# Fitting a minibinder to a plasmid stabilization protein

A proline at the start of a target helix was the landmark of this site, touched by side chains from both helices of the starting binder. Around it lay hydrophobic patches bordered by lysines and arginines. The target was a plasmid stabilization system protein from Alteromonadales, or possibly one domain of it, and the binder was a 68-residue miniprotein with two helices joined by an acidic loop.

Target sequence: MTTIEYSIKVTPVFKLCLKKLDAFLIRKFNHNVANEAKRAIKSKVKSQLSGNPYSAPHSDRLLELGLTEYRQLLVDSHNVVLYRVEESTKTVILLLVFDSRQDLKKLLFEVNLLV

Starting binder: NLRRRIKKIAARIFVRSLRKNDAIFRRKQRKGNAGNFDDDDDEDEEERELVEIVASALQFAAYYIMFQ

A model of the two together, with the target as the first chain:
């Protein structure tokens, strides 16, 4: 066997993002939609990143800022996972997940209230 | 111009939030948390509050940078 397989690790922020996404999808739709989204994210991460974590592109916007180590994985039409690769340990570190259906303007409003 | 200034602020928030996220992640690893996708988290209240703040900041900054 000559194929290198990368470990997949998740950060605390990624886990919280996934919990918020789950709660959002349950509330807006139902448990089945939420479970399918979680399954799709887990499946895509494992199927694509474990064997070749460099197969997904960088974010052009982050590259313009000199932030060169972050890559984005398109899971489906709604979900994007931001991650980085720790080559020394052969580990993919999942940093956060977006769903285009989430209201990020409302999130900005909540952050402004905290400050 | 204003858009460029906001982008610089968002970049600073992004980097700071990523460093915080990483620090929390490494601390959990030292406590024996493997960081696997399916593992249950063991969290105290202070850590949970910190993760909430960092997640909100990182989500906003990432959204602004990547999609605005």
């Amino acid at each position: 066997m000559t194929t290198i397989e990368y470990s997949i690790k998740v950060t605390p922020v990624f886990k919280l993002c996934l919990k918020k996404l789950d709660a959002f999808l349950i509330r807006k739709f139902n448990h089945n939609v939420a479970n399918e989204a979680k399954r799709a994210i887990k499946s895509k991460v494992k199927s694509q990143l474990s064997g070749n974590p460099y197969s997904a592109p960088h974010s052009d916007r982050l590259l313009e800022l000199g932030l060169t180590e972050y890559r984005q994985l398109l899971v489906d039409s709604h979900n994007v996972v931001l991650y980085r690769v720790e080559e020394s340990t052969k580990t993919v570190i999942l940093l956060l997940v977006f769903d285009s259906r989430q209201d990020l303007k409302k999130l900005l409003f909540e952050v402004n209230l905290l400050v | 111009n204003l858009r460029r200034r906001i982008k610089k602020i968002a970049a600073r928030i992004f980097v700071r939030s990523l460093r915080k996220n990483d620090a929390i992640f490494r601390r959990k690893q030292r406590k024996g948390n493997a960081g696997n996708f399916d593992d249950d988290d063991d969290e105290d209240e202070e850590e949970r509050e910190l993760v909430e703040i960092v997640a909100s900041a990182l989500q906003f900054a990432a959204y602004y940078i990547m999609f605005q």

All structures were predicted and all effects computed from those modelled interfaces, with nothing measured. Each mutant was built from and compared with the parent, meaning the best design up to that point. Mutations always refer to the binder.

## Hydrophobic patches and their charged borders

The first mutant, F14A, matched the parent in silico. The binder's Phe14 had rested against the target's Leu62, Leu67, Tyr70 and Leu82, whereas alanine found no lasting partner. Elsewhere, the binder's Phe60 picked up the target's Leu104 and Leu107, which may have offset the missing ring. The mutation was not kept.

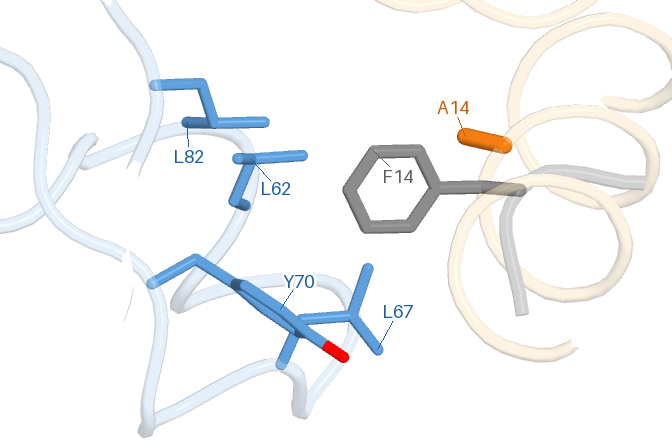
F14A is shown with the old side chain in gray, the new one in orange, and the target's Leu62, Leu67, Tyr70 and Leu82 in blue. In every panel, a dashed line is a polar contact in that particular model; the text goes by what most predictions agree on, which may be fewer bonds.

K7R/I24V/F37L performed about as well as the parent, which stayed in place. In the binder's loop, Leu37 held on to the target's Val10 and Lys42 but exchanged its Phe14, Leu18 and Leu94 for Ile8, Val45 and Lys46. The binder's Arg7 lacked the lysine's salt bridge to the target's Glu64, while Val24 still met the proline, Pro12. One set of hydrophobic contacts seemed to have stood in for another.

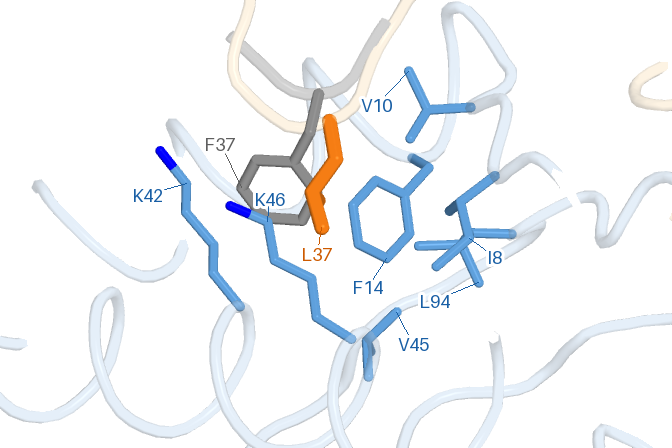
F37L is shown with the target's Ile8, Val10, Phe14, Lys42, Val45, Lys46 and Leu94.

With L18M/R26H/L58I/F67I, the computed result hardly moved, and nothing was carried forward. The binder's Met18 covered the target's Tyr70 and Leu95 as leucine had, and Ile58 kept the target's Leu96 while adding Val13. His26 removed a positive charge near the target's Arg84, but Ile67 lost the old ring's contact with the target's Phe98. Small gains and losses may have cancelled.

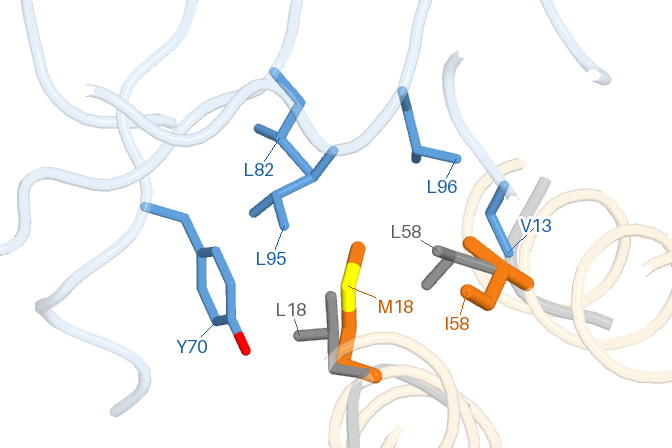
L18M and L58I appear beside the target's Val13, Tyr70, Leu82, Leu95 and Leu96.

D22Q/E52L/F67L underperformed the parent by a wide margin in silico and was dropped. The mutant could not be placed reliably on the target, leaving only the old contacts as a guide. The binder's Asp22 and Glu52 had formed salt bridges with the target's Arg84 and Lys20, respectively, and its Phe67 had lain against the target's Phe98. Removing both charge pairs along with a ring was plausibly too much at once.

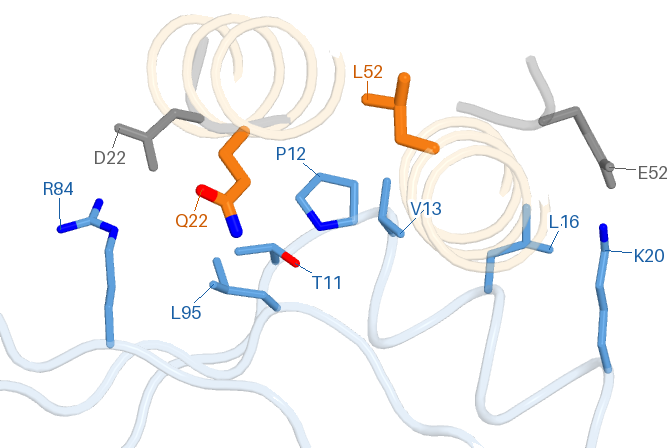
E52L and D22Q are laid onto the parent's pose, near the target's Leu16, Lys20, Arg84 and Leu95.

The mutant I24L/N36D/Q59L/M66F came out level with the parent and did not replace it. The binder's Leu59 added the target's Leu96 to the glutamine's partners, Cys17 and Leu107, and Asp36 turned a hydrogen bond with the target's Lys9 into a salt bridge. Against that, Leu24 only grazed the target's Pro12, and Phe66 left the target's Gln72 and Leu82 for Ser59 while keeping Leu62. Contacts that looked attractive brought no net gain in this combination.

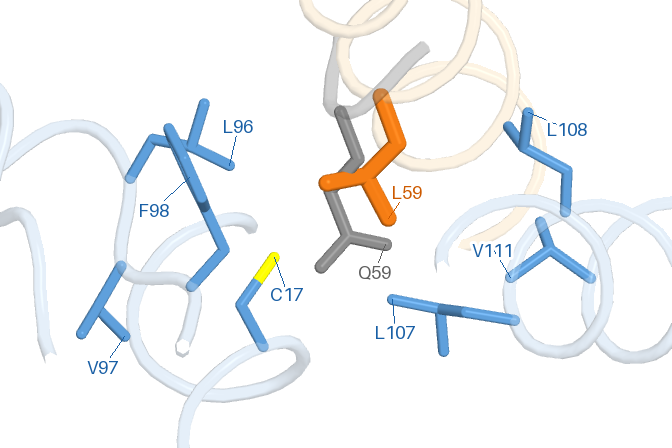
Q59L is drawn among the target's Cys17, Leu96, Phe98 and Leu107.

F14A/L18A/K28Q/Y63F greatly underperformed in silico and was discarded, with no trustworthy arrangement of the complex. In the parent, the binder's Phe14 and Leu18 had shared the hydrophobic surface around the target's Tyr70, while Lys28 and Tyr63 had met the target's Pro12 and Leu104. Since F14A alone had been neutral, the damage required at least one other mutation. Shortening neighbouring side chains may have left that surface too bare.

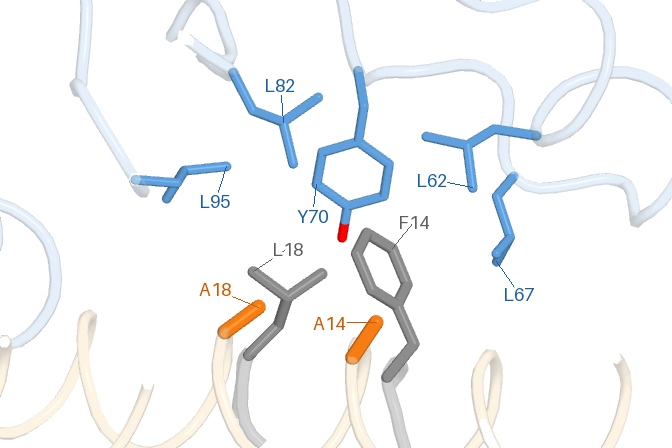
F14A and L18A are overlaid on the parent's pose with the target's Leu62, Leu67, Tyr70, Leu82 and Leu95.

G35D/D41E/Q59R/F67V tied with the parent and was not adopted. The binder's Asp35 preserved the glycine's backbone hydrogen bond to the target's Val10 and added a salt bridge to Lys9. Arg59 paired with the target's Glu110 and hydrogen-bonded to Gln102, but also approached the positive Lys20. Glu41 lost the salt bridge to the target's Lys15, and Val67 met the target's Ser100 in place of Phe98. The new polar links apparently only balanced their costs.

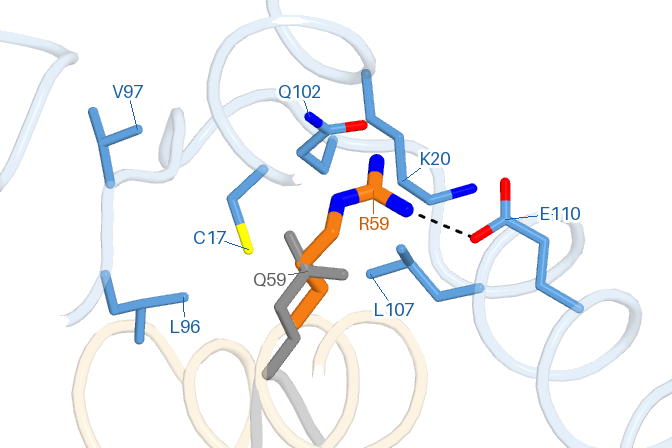
Q59R is shown with the target's Cys17, Lys20, Gln102, Leu107 and Glu110.

In silico, D38I/V51F/F60G/Y63M underperformed, so the parent remained. The binder's Ile38 gave up a salt bridge to the target's Lys42, and Phe51 no longer reached the target's Val13. Gly60 had no side chain to cover the target's Leu108, and Met63 moved from the target's Leu104 to the polar Ser100 and Gln102. Thinner hydrophobic packing was a reasonable explanation, and glycine might also have loosened the helix.

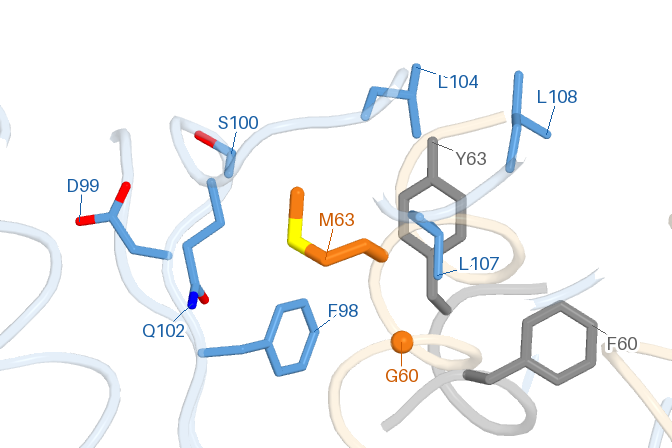
Y63M and F60G appear with the target's Ser100, Gln102, Leu104, Leu107 and Leu108.

## The first helix and the surface around the target's proline

F14N/L18F/N21Q underperformed severely in silico and was rejected. No dependable docking geometry emerged. The binder's Asn21 had hydrogen-bonded to the target's Thr11 and nestled against Val13, close to where the binder's Phe14 and Leu18 covered the target's Tyr70. A polar group facing leucines, together with two enlarged side chains, may have spoiled the fit of this helical face.

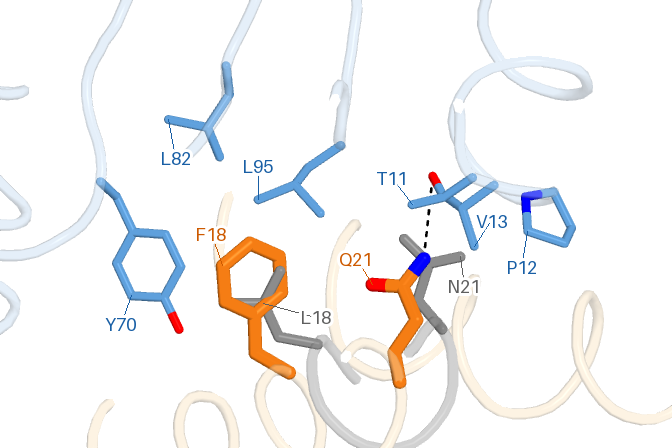
N21Q and L18F are drawn with the target's Thr11, Val13, Tyr70 and Leu95.

For N21Y/E52R/Q59K/I65L, the computed outcome was far below the parent, which was retained. The binder's Tyr21 kept the hydrogen bond to the target's Thr11 and even gained contacts, while Lys59 kept the glutamine's partners. However, Arg52 lost the salt bridge to the target's Lys20 and most of its contact with Leu16. The binder's Leu65 traded packing against the target's Arg61, Leu62 and Leu65 for a backbone hydrogen bond. The charge reversal was a plausible contributor, though it was not tested alone.

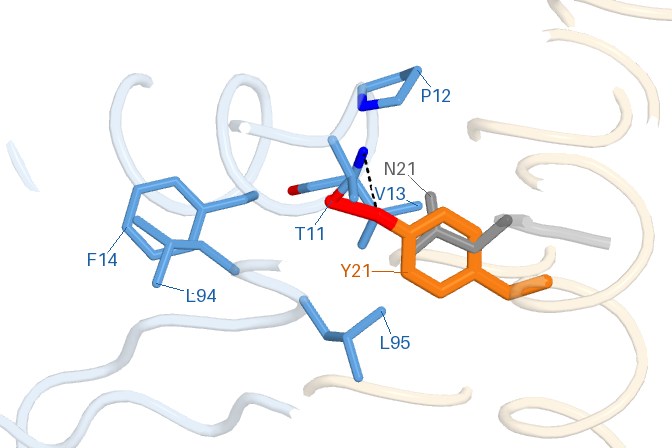
N21Y is shown beside the target's Thr11, Pro12, Val13 and Leu95.

The mutant F14W/D22W/R26D/A34D heavily underperformed in silico and was set aside, its position on the target uncertain. Tryptophans replaced both the binder's Phe14, which had faced a leucine-rich patch, and its Asp22, the partner of the target's Arg84. Aspartates arrived where the binder had approached that arginine and the target's Lys9. Such charges suited those neighbours in principle, so crowding by the large rings was a tentative explanation.

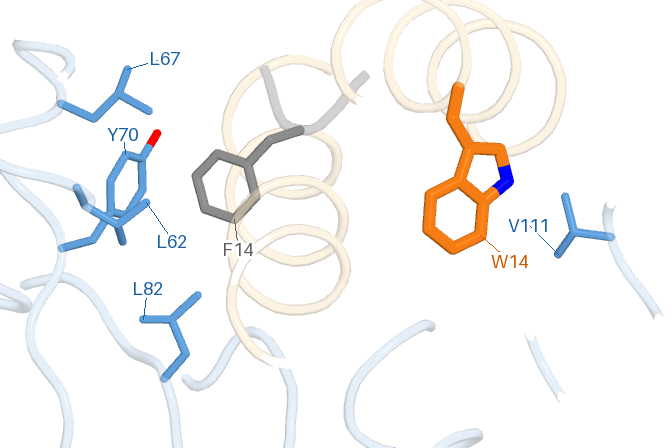
F14W is placed on the parent's pose among the target's Leu62, Leu67, Tyr70, Leu82 and Val111.

N21I/G35W/E52F/M66E also underperformed by a large margin and was not kept. The binder's Ile21 lost the hydrogen bond to the target's Thr11, Trp35 lost the backbone pairing with the target's Val10, and Phe52 lost the salt bridge to the target's Lys20, although each retained some packing. Glu66 abandoned the methionine's place against the target's Leu62, Gln72 and Leu82. The chemistry appeared inverted, with nonpolar groups at polar links and a charge at a largely hydrophobic spot.

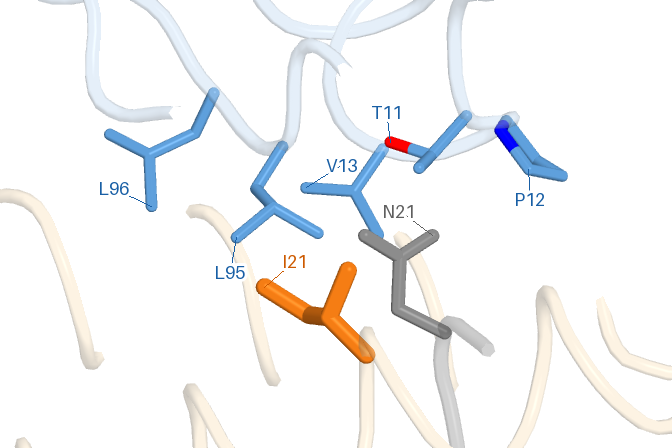
N21I appears with the target's Thr11, Pro12, Val13, Leu95 and Leu96.

V15W/I24M/F25M/K28I underperformed in silico, leaving the parent unchanged. The binder's Phe25 had spread across the target's Lys9 through Pro12 and Ile93, but methionine reached only Thr11 and Ile93. Trp15, despite its size, merely brushed the target's Leu67, which valine had contacted well. Because Met24 and Ile28 both still met the target's Pro12, the losses at binder positions 15 and 25 seemed the likelier cause.

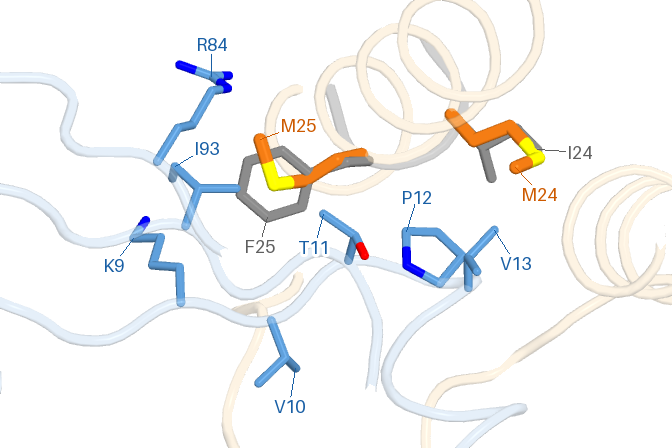
F25M and I24M are shown with the target's Lys9, Val10, Thr11, Pro12 and Ile93.

## The acidic loop and the second helix

The single mutation D41S outperformed the parent in silico, and this mutant became the new parent. The binder's Asp41 had formed a salt bridge with the target's Lys15, which serine scarcely reached in this model. Farther away, the binder's Val15 gained the target's Leu65, and its Asp22 settled against the target's Arg84 and Leu95. The local contacts did not explain the gain, but removing a charge from a crowded acidic stretch may have let the binder seat differently.

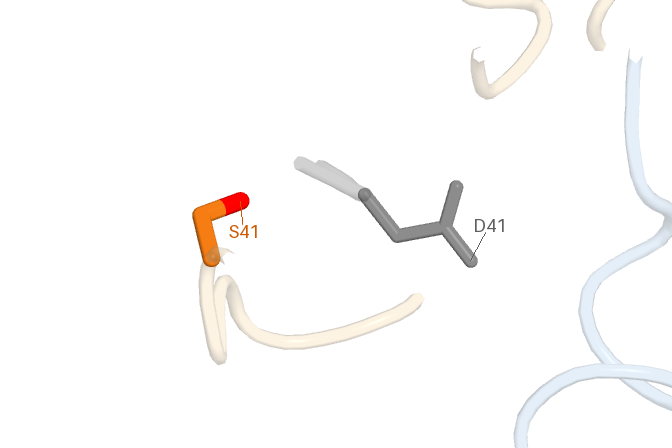
D41S is shown with the old binder laid onto the new pose and no target residue near enough to draw.

R26P/I53L/Y63M/F67Y sharply underperformed this parent in silico and was dropped, having given no reliable pose. In the parent, the binder's Arg26 had paired with the target's Glu69, Tyr63 had covered the target's Leu104 and Leu107, and Phe67 had met the target's Val80, Phe98 and Ser100. The binder's Ile53 had no steady partner. Proline lacks the backbone hydrogen that a helix relies on, so it may have distorted the first helix while the other mutations disturbed the second.

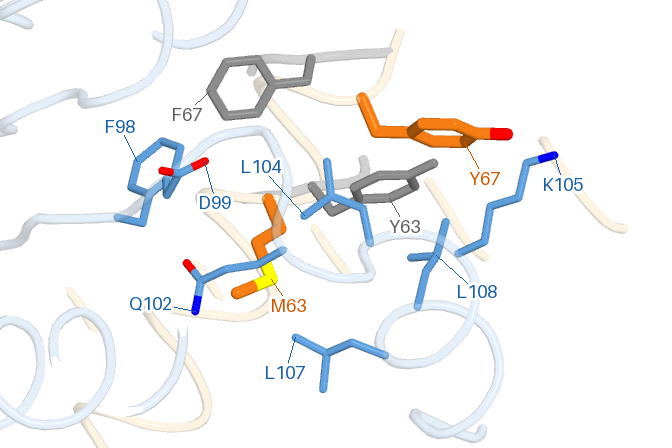
Y63M and F67Y are drawn with the target's Phe98, Gln102, Leu104 and Leu107.

V15I/F37L/Q59L/F60Y outperformed in silico, and all four mutations joined D41S in the parent. The binder's Gln59 had leaned on the target's Lys20, whereas leucine lay against the hydrophobic Cys17, Leu96 and Phe98. Tyr60 kept the target's Val111 and exchanged Leu107 for Leu104, Lys105 and Lys106, a mixed surface suited to a ring with a polar tip.

The other two positions lost contacts: Ile15 retained only the target's Leu67, and Leu37 only the target's Lys42, Val45 and Lys46. Better packing along the second helix was a plausible source of the gain. Still, F37L and Q59L had each appeared in neutral mutants, so their value may have depended on context.

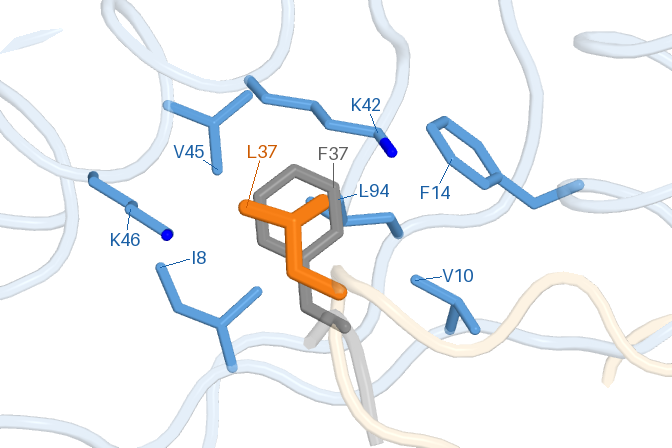
F37L appears among the target's Ile8, Val10, Phe14, Lys42, Val45, Lys46 and Leu94.

## The target's Arg84 and the patch around its Lys42

The mutant K7R/D22N/D44P outperformed the parent in silico and took its place. The binder's Asp22 had paired with the target's Arg84 but also sat near the target's negative Glu69. Neutral Asn22 hydrogen-bonded to the target's Tyr70 and Arg84, perhaps keeping a polar link without the repulsion. Arg7 gained only a position near the target's like-charged Arg61. The binder's Pro44, like the aspartate before it, had no steady contact, though it might have stiffened the loop. The three effects could not be separated.

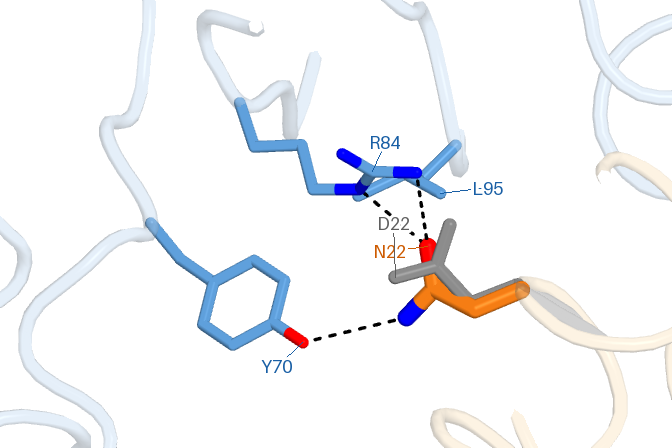
D22N is shown with the target's Tyr70, Arg84 and Leu95.

D38W made little difference in silico and was not carried forward. The binder's Asp38 had only skimmed the target's Lys42 and Lys46. Tryptophan lay against Lys46, but the binder's neighbouring Leu37 lost that same contact, suggesting that the ring mostly took over existing packing.

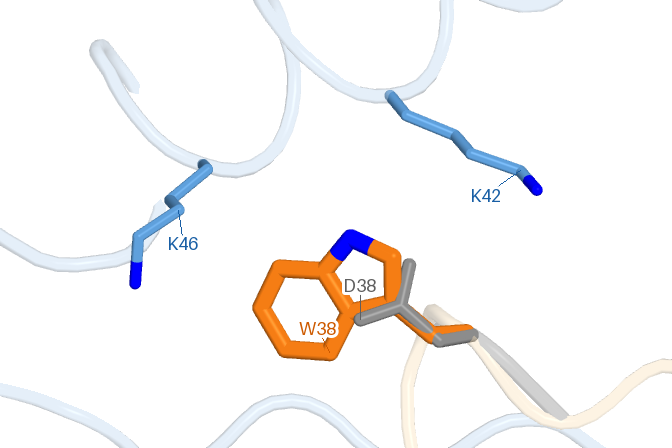
D38W is drawn beside the target's Lys42 and Lys46.

N22E/L37F/Y60F underperformed the parent in silico and was discarded. The binder's Glu22 restored a salt bridge to the target's Arg84 but lost the hydrogen bond to Tyr70. Phe60 met only the target's Leu108, where tyrosine had reached Leu104, Lys106 and Val111. Phe37 regained the target's Val10, Phe14 and Leu94, yet this broader packing did not rescue the mutant. The result supported the parent's three residues as a set.

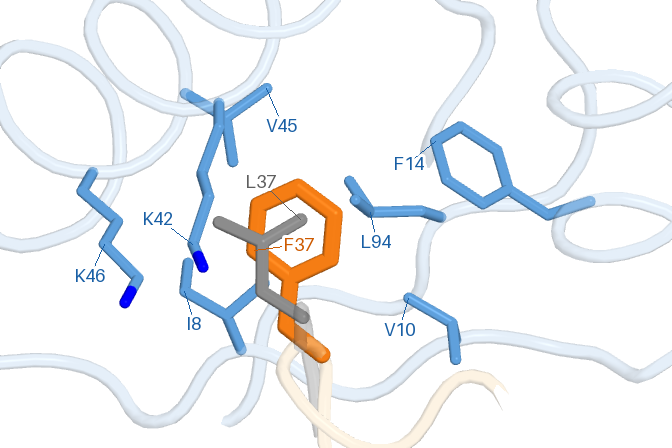
L37F is shown with the target's Ile8, Val10, Phe14, Lys42, Val45, Lys46 and Leu94.

## The whole interface

The best design carried K7R/V15I/D22N/F37L/D41S/D44P/Q59L/F60Y and far outperformed the starting binder in silico.

Final binder: NLRRRIRKIAARIFIRSLRKNNAIFRRKQRKGNAGNLDDDSDEPEEERELVEIVASALLYAAYYIMFQ

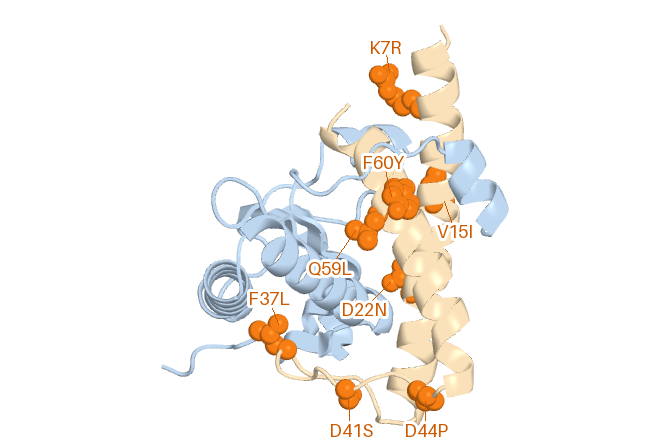
The final complex is shown with the target in pale blue, the binder in pale orange, and side chains that differ from the start as orange spheres.

Along the binder's first helix, the predictions favored a hydrophobic face interrupted by compact polar residues. Ile15 and Leu18 covered the target's Leu67 and Tyr70, and the ring of Phe25 spread over the stretch preceding the target's Pro12. Asn21 hydrogen-bonded to the target's Thr11, and Asn22 to the target's Tyr70 and Arg84. The binder's Phe14 looked like an anchor but was dispensable when changed alone in the starting design.

In the binder's loop, the models favored backbone pairing between position 35 and the target's Val10, a hydrophobic residue at 37, and serine over aspartate at 41, the only gain traced to a single mutation. In the final model, that serine hydrogen-bonded to the target's Lys15, while the binder's Asp39, Asp42 and Glu43 paired with the target's Lys15 or Lys19.

On the second helix, the favored design kept the acidic Glu52 opposite the target's Lys20 and placed Leu58 and Leu59 against the target's Leu96. The binder's Met66 and Phe67 covered the target's Phe98, and its aromatic Tyr60 and Tyr63 lay around the target's Leu104.

The predictions disfavored combinations that shortened both binder positions 14 and 18, replaced Asn21 or Glu52, removed the rings at 25 or 63, or put proline or glycine into a helix. Each warning came from mutants with several changes, so none was pinned on one residue. Extra bulk or an extra salt bridge did not by itself signal stronger predicted binding.